# Reshaping a nanobody's contacts with SecB

The target is SecB from the Pasteurellaceae, a bacterial protein-export chaperone, and the binder is a 115-residue nanobody. All structures and changes in binding described here are computer predictions, not measurements.

Target sequence: MKLFLEATNVIDLQISNEEIDNIFEYEPNIIDNRTFSIHFIFAHSHKDGISIKVKYQAIFKTEDDIDNSLLDNPFLHVNAPAIAYPFLRAYIANILLMSGYDPLMLPSINFDAEWKKRNHIQSK

Starting nanobody: EVQLVESGGGLVQTGDSLRLSCAASGSTISDYYTAWFRQAPGKQRELVARVGFTGTTYYADFAKVRFTISRDTAKQTVYLQMSSLRPEDTAVYYCAVGNFFDDYWGQGTQVTVSS

Structure prediction before any mutation:
């Protein structure tokens, strides 16, 4: 299946003095028979007492027809997030810098390992 | 930080229904994924169902027809509705709440299904 990254959007951005939990989550959603999105949420208490929370989406177009059965497919949980994540990483670093704070460099993520962890039997 | 307490387990008969509940305290769970896992004697822990932060659900193959996950974020509670129970569903059921950085687990609730 061929994917085309169509767009990335910031859905919500909050920078505040509140302490918040560290959150990173991502989730695919089917939009129509040729379009799906990857939603991200990132939250972090940065040094100097500020916190950032971002809701971000990446819109993908597909060459082939898709439906809700694709939500069980690793392609949406591994490949698409891996394509989108560098854009989110760059956005977070840049928005912090442009806001007068030290940039935060998000780590590399092994999305295949994360998907297996969430869906496979965990070791004892 | 999130603390989880499961309830609703017990001994039931084949064909019965059972609803498991998981009460979360501490941080709000709305931005986390939430899930139920189970571990039968002598087997590895396995995913039963998951609901993501946008509300999208995912089910293991054995659960797709018979089990329903839901959550009420206002009550900080996650549910697993189990129907048409079979002896092979006998296991300790664990509630989990997590994200990429952190996983939080309950201590589990025993479900036993007699023939």
């Amino acid at each position: 299946m061929k994917l085309f990254l169509e767009a990335t959007n910031v859905i919500d951005l909050q920078i505040s003095n509140e302490e918040i939990d560290n959150i990173f989550e991502y989730e695919p959603n089917i939009i129509d028979n040729r379009t799906f999105s990857i939603h991200f949420i990132f939250a972090h208490s940065h040094k100097d007492g500020i916190s950032i929370k971002v809701k971000y989406q990446a819109i993908f177009k597909t060459e082939d027809d898709i439906d809700n059965s694709l939500l069980d497919n690793p392609f949406l949980h591994v490949n698409a997030p891996a394509i989108a994540y560098p854009f989110l990483r760059a956005y977070i670093a840049n928005i912090l810098l442009m806001s007068g704070y030290d940039p935060l460099m998000l780590p590399s993520i092994n999305f295949d390992a994360e998907w297996k962890k969430r869906n496979h039997i965990q070791s004892k | 930080e999130v603390q989880l307490v499961e309830s609703g387990g017990g001994l039931v008969q084949t064909g019965d229904s059972l609803r498991l509940s998981c009460a979360a305290s501490g941080s709000t769970i709305s931005d986390y994924y939430t899930a139920w896992f189970r571990q039968a004697p002598g087997k590895q822990r396995e995913l039963v169902a998951r609901v993501g932060f946008t509300g999208t659900t995912y089910y293991a193959d054995f659960a797709k027809v018979r089990f329903t996950i839901s959550r009420d974020t206002a009550k900080q509670t996650v549910y697993l509705q189990m129907s048409s129970l079979r002896p092979e569903d006998t296991a300790v059921y664990y509630c989990a709440v997590g994200n990429f950085f952190d996983d939080y687990w309950g201590q589990g609730t025993q479900v036993t299904v007699s023939s």

Numbering runs sequentially along each chain, without an antibody numbering scheme. The nanobody starts out against a SecB strand running from Ile23 to Asn29, which all three of its binding loops contact. In CDR1, Asp31 forms a salt bridge with SecB's Lys53. In CDR2, Phe53 lies across SecB's Glu25, Tyr26, Glu27, His39, Phe40 and Ile41, while Arg50 hydrogen bonds to Arg118 and Asn119 in a target helix. In CDR3, Phe100 pairs its backbone with that of SecB's Phe24.

Each candidate is built on the template, the best design so far. Replaced residues always belong to the binder, and the partners they contact belong to SecB.

## Candidate 1

With tryptophan in place of Tyr58 and phenylalanine in place of Asp102, the binder is predicted to hold SecB much more loosely. Tyr58 in CDR2 rests against the target's Asp72, whereas the larger tryptophan only grazes Asp72 and Asn119. In CDR3, Asp102 has no lasting partner and phenylalanine merely brushes Asn22, so both rings may add greasy surface with little to cover it.

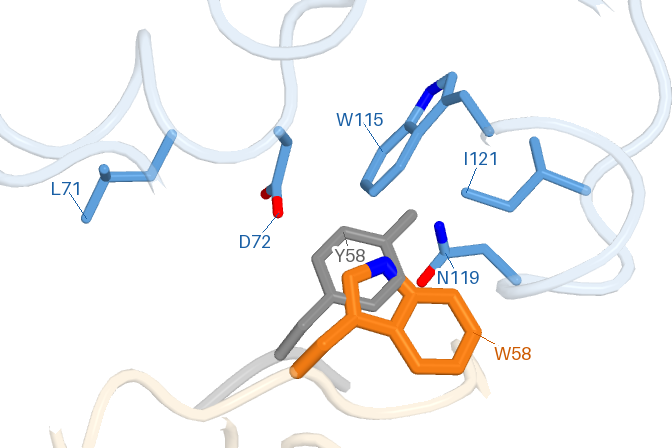
Tryptophan in place of Tyr58 near SecB's Leu71, Asp72 and Asn119, with the old side chain gray, the new one orange and target residues blue. These views use one predicted model apiece and draw its polar contacts as dashes; the text goes by what most predictions agree on, which may be fewer bonds.

## Candidate 2

Against the template, the candidate with lysine in place of Gly55 and valine in place of Phe101 loses heavily on predicted affinity. Phe101 covers the target's Asn22, Ile23 and Phe24, probably too broad a patch for valine, while Gly55 sits at the fringe of Glu27. No reliable pose emerges, so the new contacts are unknown.

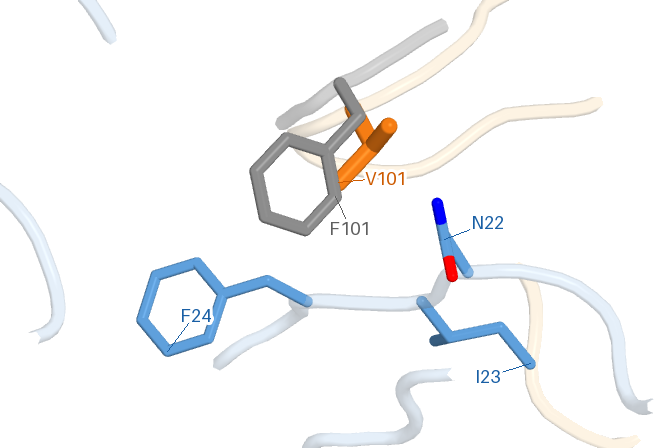
Valine in place of Phe101, with SecB's Asn22, Ile23 and Phe24.

## Candidate 3

Introducing leucine in place of Asp31 and arginine in place of Tyr58 sharply lowers predicted affinity. Leucine cannot keep the salt bridge to the target's Lys53. Arginine might seem a natural partner for Asp72, but the complex is too uncertain to show any such pairing.

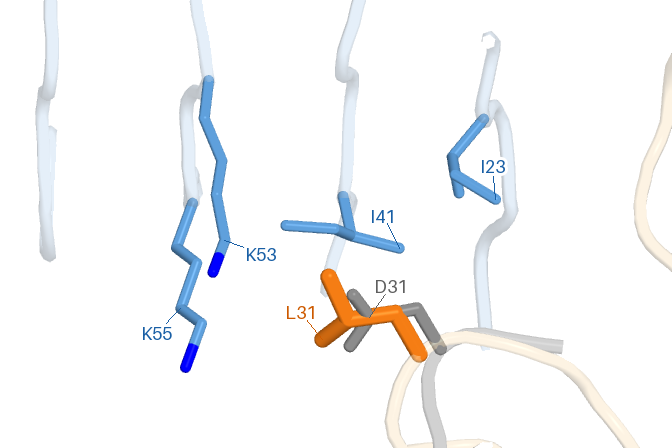
Leucine in place of Asp31, with SecB's Ile23, Ile41 and Lys53.

## Candidate 4

Modeling suggests that with leucine in place of Tyr32, asparagine in place of Gly52 and serine in place of Thr56, the binder loses much of its affinity. In the template, Tyr32 hydrogen bonds to the target's Asp21, and Thr56 to Glu27 and Asn29. Gly52 may leave little room for a side chain beside Glu27, though without a dependable pose that remains a guess.

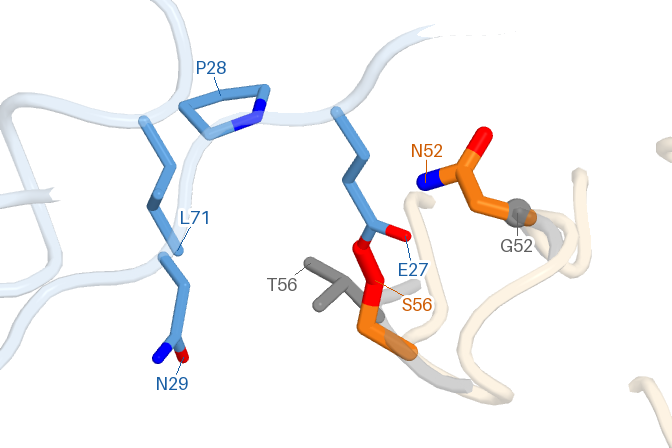
Serine in place of Thr56 and asparagine in place of Gly52, with SecB's Glu27, Pro28 and Asn29.

## Candidate 5

Given glutamine in place of Phe100 and tyrosine in place of Phe101, predicted binding drops. Tyrosine keeps the old ring's partners. Glutamine preserves the backbone pairing with the target's Phe24 and reaches Tyr26, but loses Ile109 and a backbone hydrogen bond to Glu25. A polar amide may be a poor fit among these largely hydrophobic neighbors.

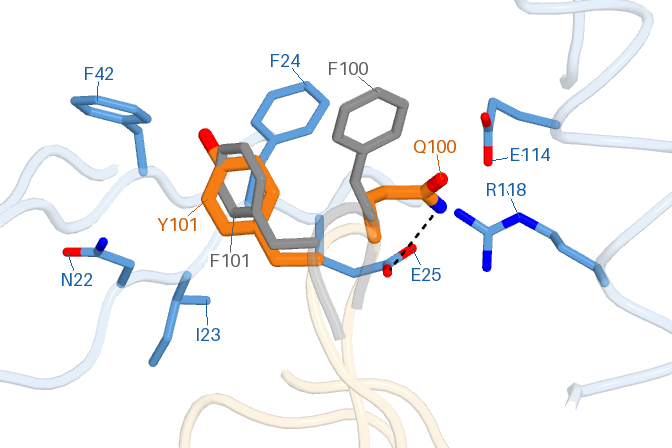
Glutamine in place of Phe100 and tyrosine in place of Phe101, with SecB's Ile23, Phe24, Glu25 and Glu114.

## Candidate 6

Honestly, the candidate with tryptophan in place of Tyr33 and tyrosine in place of Phe101 looks like an improvement in predicted binding. Position 33 in CDR1 shifts from the target's Arg118 to Glu25 on the strand, and Tyr101 still covers Asn22, Ile23 and Phe24. Contacts with Asn119 and Asp72 are lost elsewhere, so the gain has no obvious structural explanation. Both replacements enter the template.

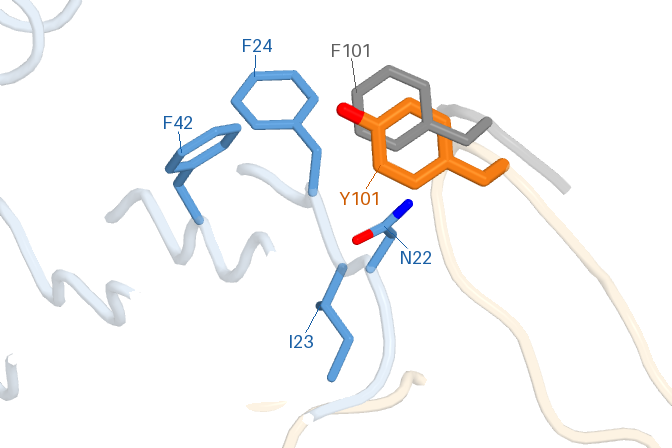
Tyrosine in place of Phe101, with SecB's Asn22, Ile23, Phe24 and Phe42.

## Candidate 7

Once lysine is in place of both Gly52 and Thr56, and histidine in place of Thr54, the binder is expected to hold SecB far more loosely. The two threonines supply hydrogen bonds to the target's Glu27 and Asn29. Positive charge near a glutamate sounds attractive, but three larger side chains may crowd the loop, and no trustworthy pose forms.

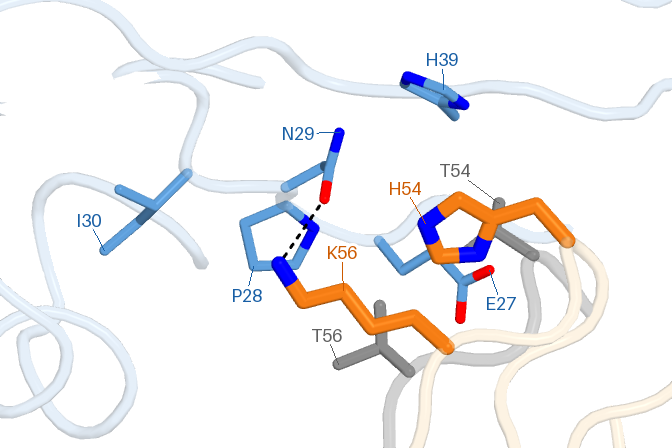
Histidine in place of Thr54 and lysine in place of Thr56, with SecB's Glu27, Asn29 and His39.

## Candidate 8

Against the template, the candidate with tyrosine in place of Phe53 and valine in place of Asn99 loses badly on computed affinity. Asn99 in CDR3 leans on the target's Ile23. Phe53 is closely surrounded by strand residues, where even an added hydroxyl could be awkward. The pose is too uncertain to check this.

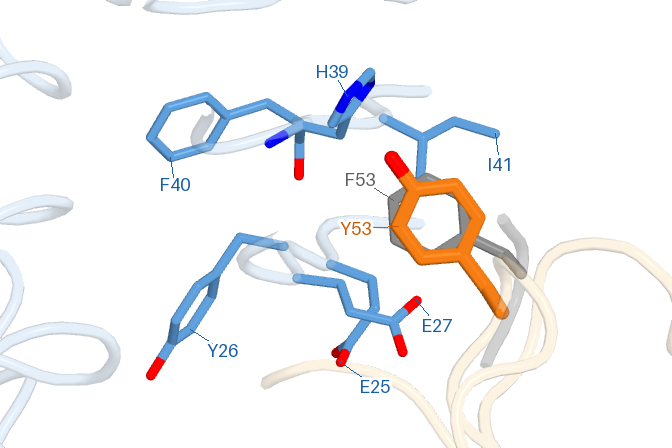
Tyrosine in place of Phe53, with SecB's Glu25, Tyr26, His39 and Ile41.

## Candidate 9

Introducing leucine in place of Thr54 and isoleucine in place of Phe100 raises predicted affinity. Leucine gives up side-chain hydrogen bonds to the target's Glu27 and Asn29, but keeps the backbone bond to Glu27 and still nestles against Glu27 and His39. Isoleucine retains Phe24, Ile109 and Glu114 and adds Tyr26, though a backbone bond to Glu25 goes.

Elsewhere, the binder's Trp33 returns to SecB's Arg118, and its framework meets Asn119 and His120. Well-fitted aliphatic groups may be worth more here than the lost hydrogen bonds. Both replacements carry forward.

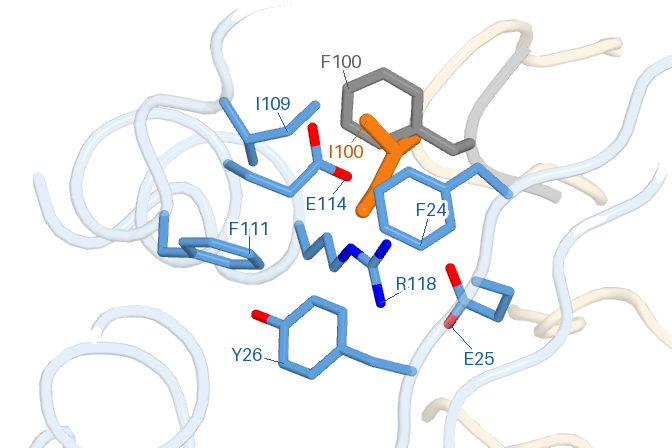
Isoleucine in place of Phe100, with SecB's Phe24, Tyr26, Ile109 and Glu114.

## Candidate 10

Modeling suggests that with phenylalanine in place of Arg50 and tyrosine in place of Ile100, the binder loses a great deal of affinity. Arginine's hydrogen bonds to the target's Arg118 backbone and Asn119 give way to a glancing contact with Gln122. Tyr100 makes the same contacts as the original phenylalanine, so the lost link to the helix is the likelier cause.

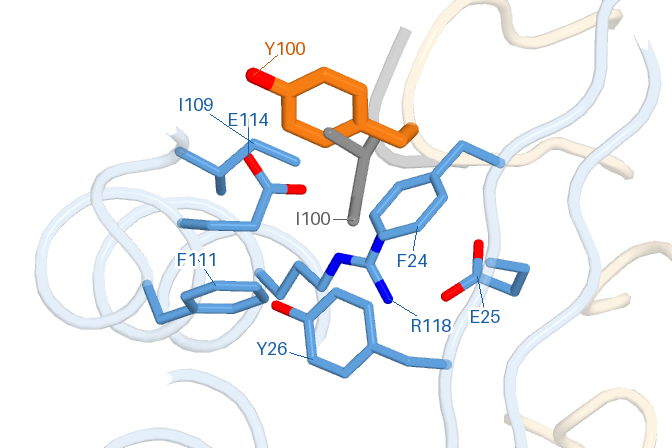
Tyrosine in place of Ile100, with SecB's Phe24, Glu25, Ile109 and Glu114.

## Candidate 11

Given aspartate in place of Ser27 and tryptophan in place of Phe53, predicted binding falls. Ser27 in CDR1 hydrogen bonds to the target's Asp21, whereas aspartate brings two negative charges together, probably at a cost. Tryptophan fills much the same site as phenylalanine, gaining Phe40 but no longer resting against Glu27.

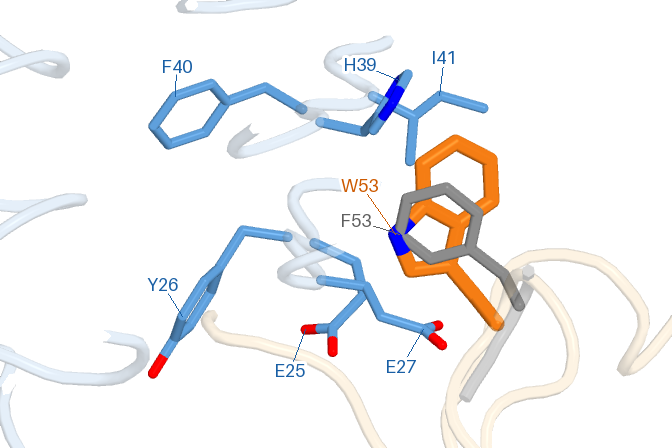
Tryptophan in place of Phe53, with SecB's Tyr26, Glu27, His39, Phe40 and Ile41.

## Candidate 12

The candidate with threonine in place of Asp31 and arginine in place of Gly55 looks like a step backward in predicted binding. Threonine keeps the target's Ile41 but loses Ile23 and the Lys53 salt bridge. Arginine only skims Glu27, so its charge seems to offer nothing in return.

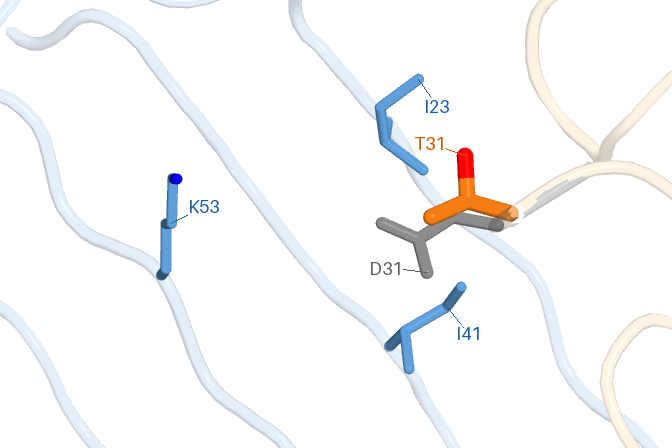
Threonine in place of Asp31, with SecB's Ile23, Ile41 and Lys53.

## Candidate 13

With leucine in place of Asp31 and glutamate in place of Phe53, the modeled binder holds SecB much more loosely. Leucine still meets the target's Ile23 and Ile41, but the salt bridge is gone. Glutamate hydrogen bonds to His39, yet loses Tyr26 and sits close to the like-charged Glu27. Both replacements plausibly worsen the charge match.

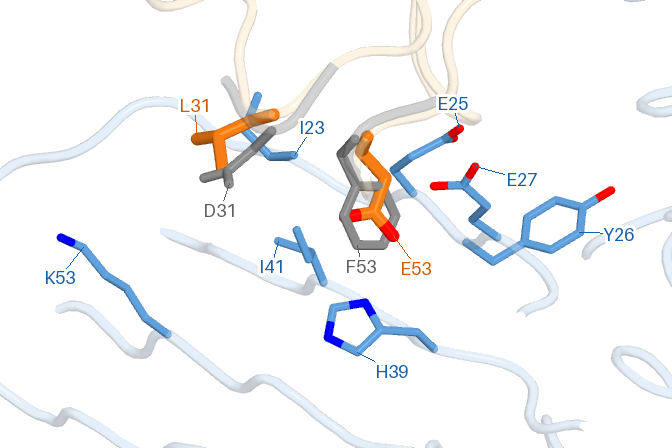
Glutamate in place of Phe53 and leucine in place of Asp31, with SecB's Glu27, His39, Ile41 and Lys53.

## Candidate 14

Against the template, the candidate with phenylalanine in place of both Tyr32 and Tyr58 roughly ties on predicted affinity. Position 32 stays on the target's Ile23, while position 58 moves from Leu71 and His77 to Asp72. Neither tyrosine hydrogen bonds to SecB in this template, which may explain why the hydroxyls are dispensable. The template keeps both tyrosines.

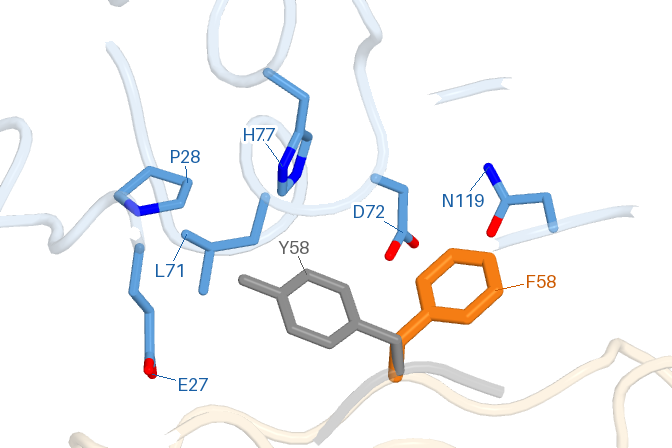
Phenylalanine in place of Tyr58, with SecB's Leu71, Asp72 and His77.

## Candidate 15

Introducing tyrosine in place of Arg50, phenylalanine in place of Asn99 and aspartate in place of Tyr101 cuts predicted affinity steeply. The arginine that bonds to the target helix is gone, position 99 grows bulky beside Ile23, Phe24 and Glu25, and a charge replaces the ring covering Asn22 through Phe24. Any of these could matter, and no convincing pose emerges to separate them.

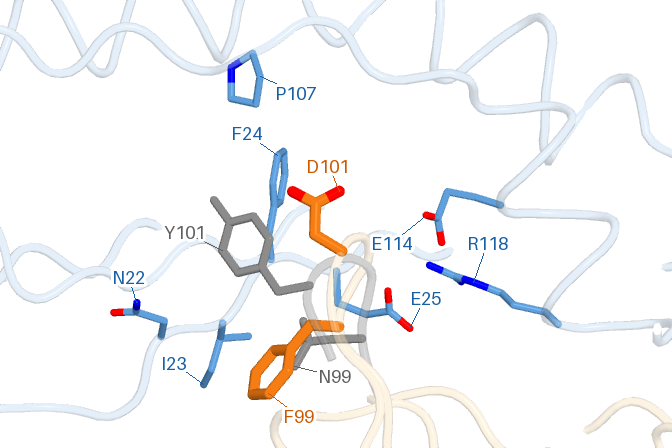
Phenylalanine in place of Asn99 and aspartate in place of Tyr101, with SecB's Asn22, Ile23, Phe24 and Glu25.

## Candidate 16

Modeling suggests that with threonine in place of Leu54 and glutamine in place of Ile100, the binder loses affinity by a wide margin. Threonine regains a hydrogen bond to the target's Glu27 and glutamine makes one to Glu25. However, position 100 leaves Ile109 and Glu114, the pose shifts, and contacts with Arg118 and His120 disappear. New polar bonds apparently do not make up for the lost packing.

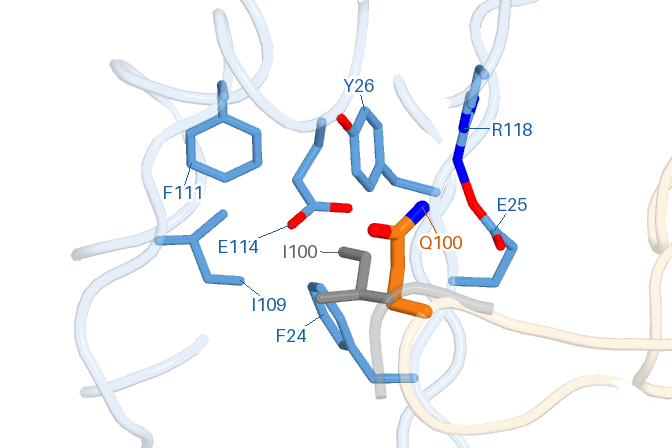
Glutamine in place of Ile100, with SecB's Phe24, Glu25, Tyr26, Ile109 and Glu114.

## Candidate 17

Given serine in place of Leu54 and phenylalanine in place of Asp102, predicted binding drops sharply. Serine hydrogen bonds to the target's Glu27 but seems too small to fill the space against Glu27 and His39. Phe102 again only brushes Asn22, as in candidate 1, so it may share the responsibility.

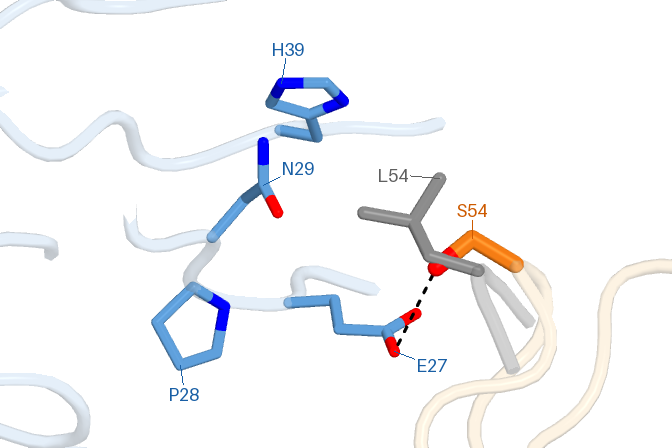
Serine in place of Leu54, with SecB's Glu27, Asn29 and His39.

## Candidate 18

The candidate with isoleucine in place of Thr56, leucine in place of Tyr58 and threonine in place of Asn99 looks like a step forward in predicted binding. Ile56 keeps its backbone bond to the target's Glu27 and trades a side-chain hydrogen bond for packing against Glu27 and Asn29. It also stays on Leu71, which Leu58 contacts along with Asp72, so the pair may form a snug hydrophobic patch.

Thr99 holds on to the target's Ile23 and Glu25 but not Phe24, and the binder's Ile100 gains a backbone bond to Glu25. All three replacements join the template, with their separate contributions unknown.

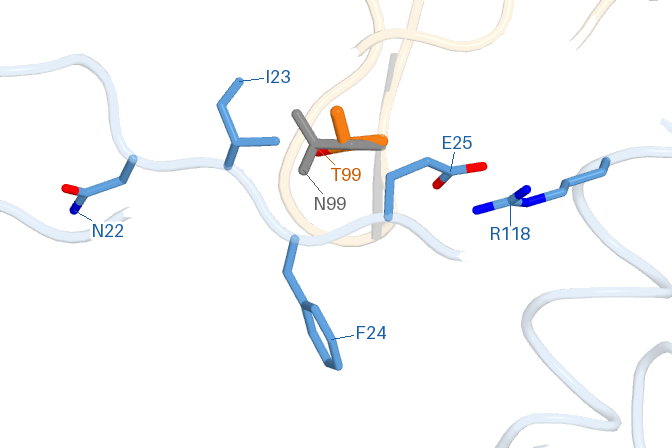
Threonine in place of Asn99, with SecB's Ile23, Phe24 and Glu25.

## Candidate 19

Once serine is in place of Gly52 and isoleucine in place of Phe53, the binder is predicted to hold SecB far more loosely. Serine presses against the target's Glu27, isoleucine loses Glu27 and His39, and positions 53, 54 and 56 all lose their backbone bonds to Glu27. Crowding at 52, the missing ring at 53, or both may pry CDR2 off the strand.

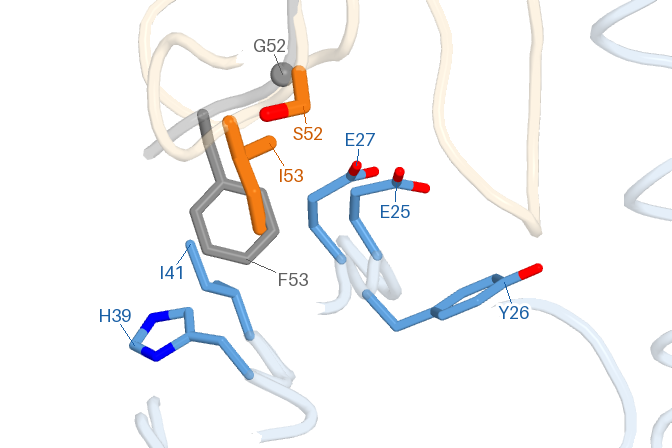
Isoleucine in place of Phe53 and serine in place of Gly52, with SecB's Tyr26, Glu27, His39 and Ile41.

## The resulting design

Candidate 18 is the best overall, with a confidently modeled interface and much stronger predicted binding than the start. It carries Trp33, Leu54, Ile56, Leu58, Thr99, Ile100 and Tyr101. Its framework also contacts SecB, with Phe37, Arg45 and Trp105 against the target's Ile121 and Gln44 hydrogen bonded to Gln122.

Final nanobody: EVQLVESGGGLVQTGDSLRLSCAASGSTISDYWTAWFRQAPGKQRELVARVGFLGITLYADFAKVRFTISRDTAKQTVYLQMSSLRPEDTAVYYCAVGTIYDDYWGQGTQVTVSS

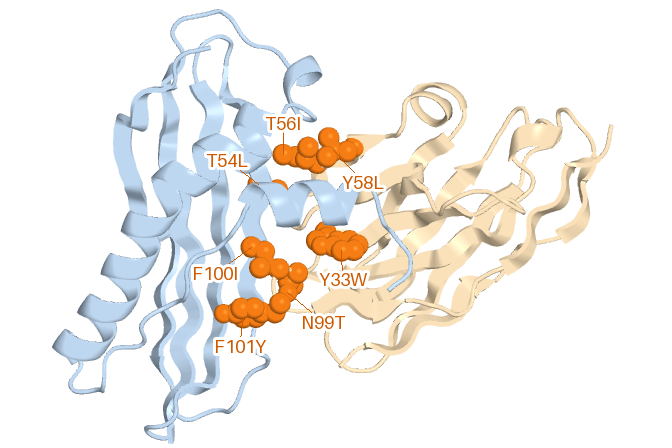
The final complex, with SecB pale blue, the binder pale orange and side chains that differ from the start shown as orange spheres.

## What SecB wants from a binder

Every candidate combines replacements, so preferences at single positions are inferences. The predictions favor a binder that grips the target strand through backbone hydrogen bonds, from position 100 to Phe24 and Glu25, and from positions 53, 54 and 56 to Glu27. Around those bonds they favor phenylalanine at binder position 53, an aromatic ring at 101, a small polar residue at 99, and leucine or isoleucine at 54, 56, 58 and 100. Trp33 arrives with a gain but has no steady contact in the final model, leaving its role uncertain.

The polar anchors worth keeping are the binder's Asp31 against SecB's Lys53, its Arg50 against Arg118 and Asn119, and its Ser27 against Asp21. The predictions disfavor replacing the binder's Gly52 or Gly55, placing acids beside the target's Asp21 or Glu27, and putting glutamine at 100 or phenylalanine at 102. Although the target strand is acidic, every candidate that adds lysine or arginine to CDR2 fares worse, so the models favor a close fit over added positive charge.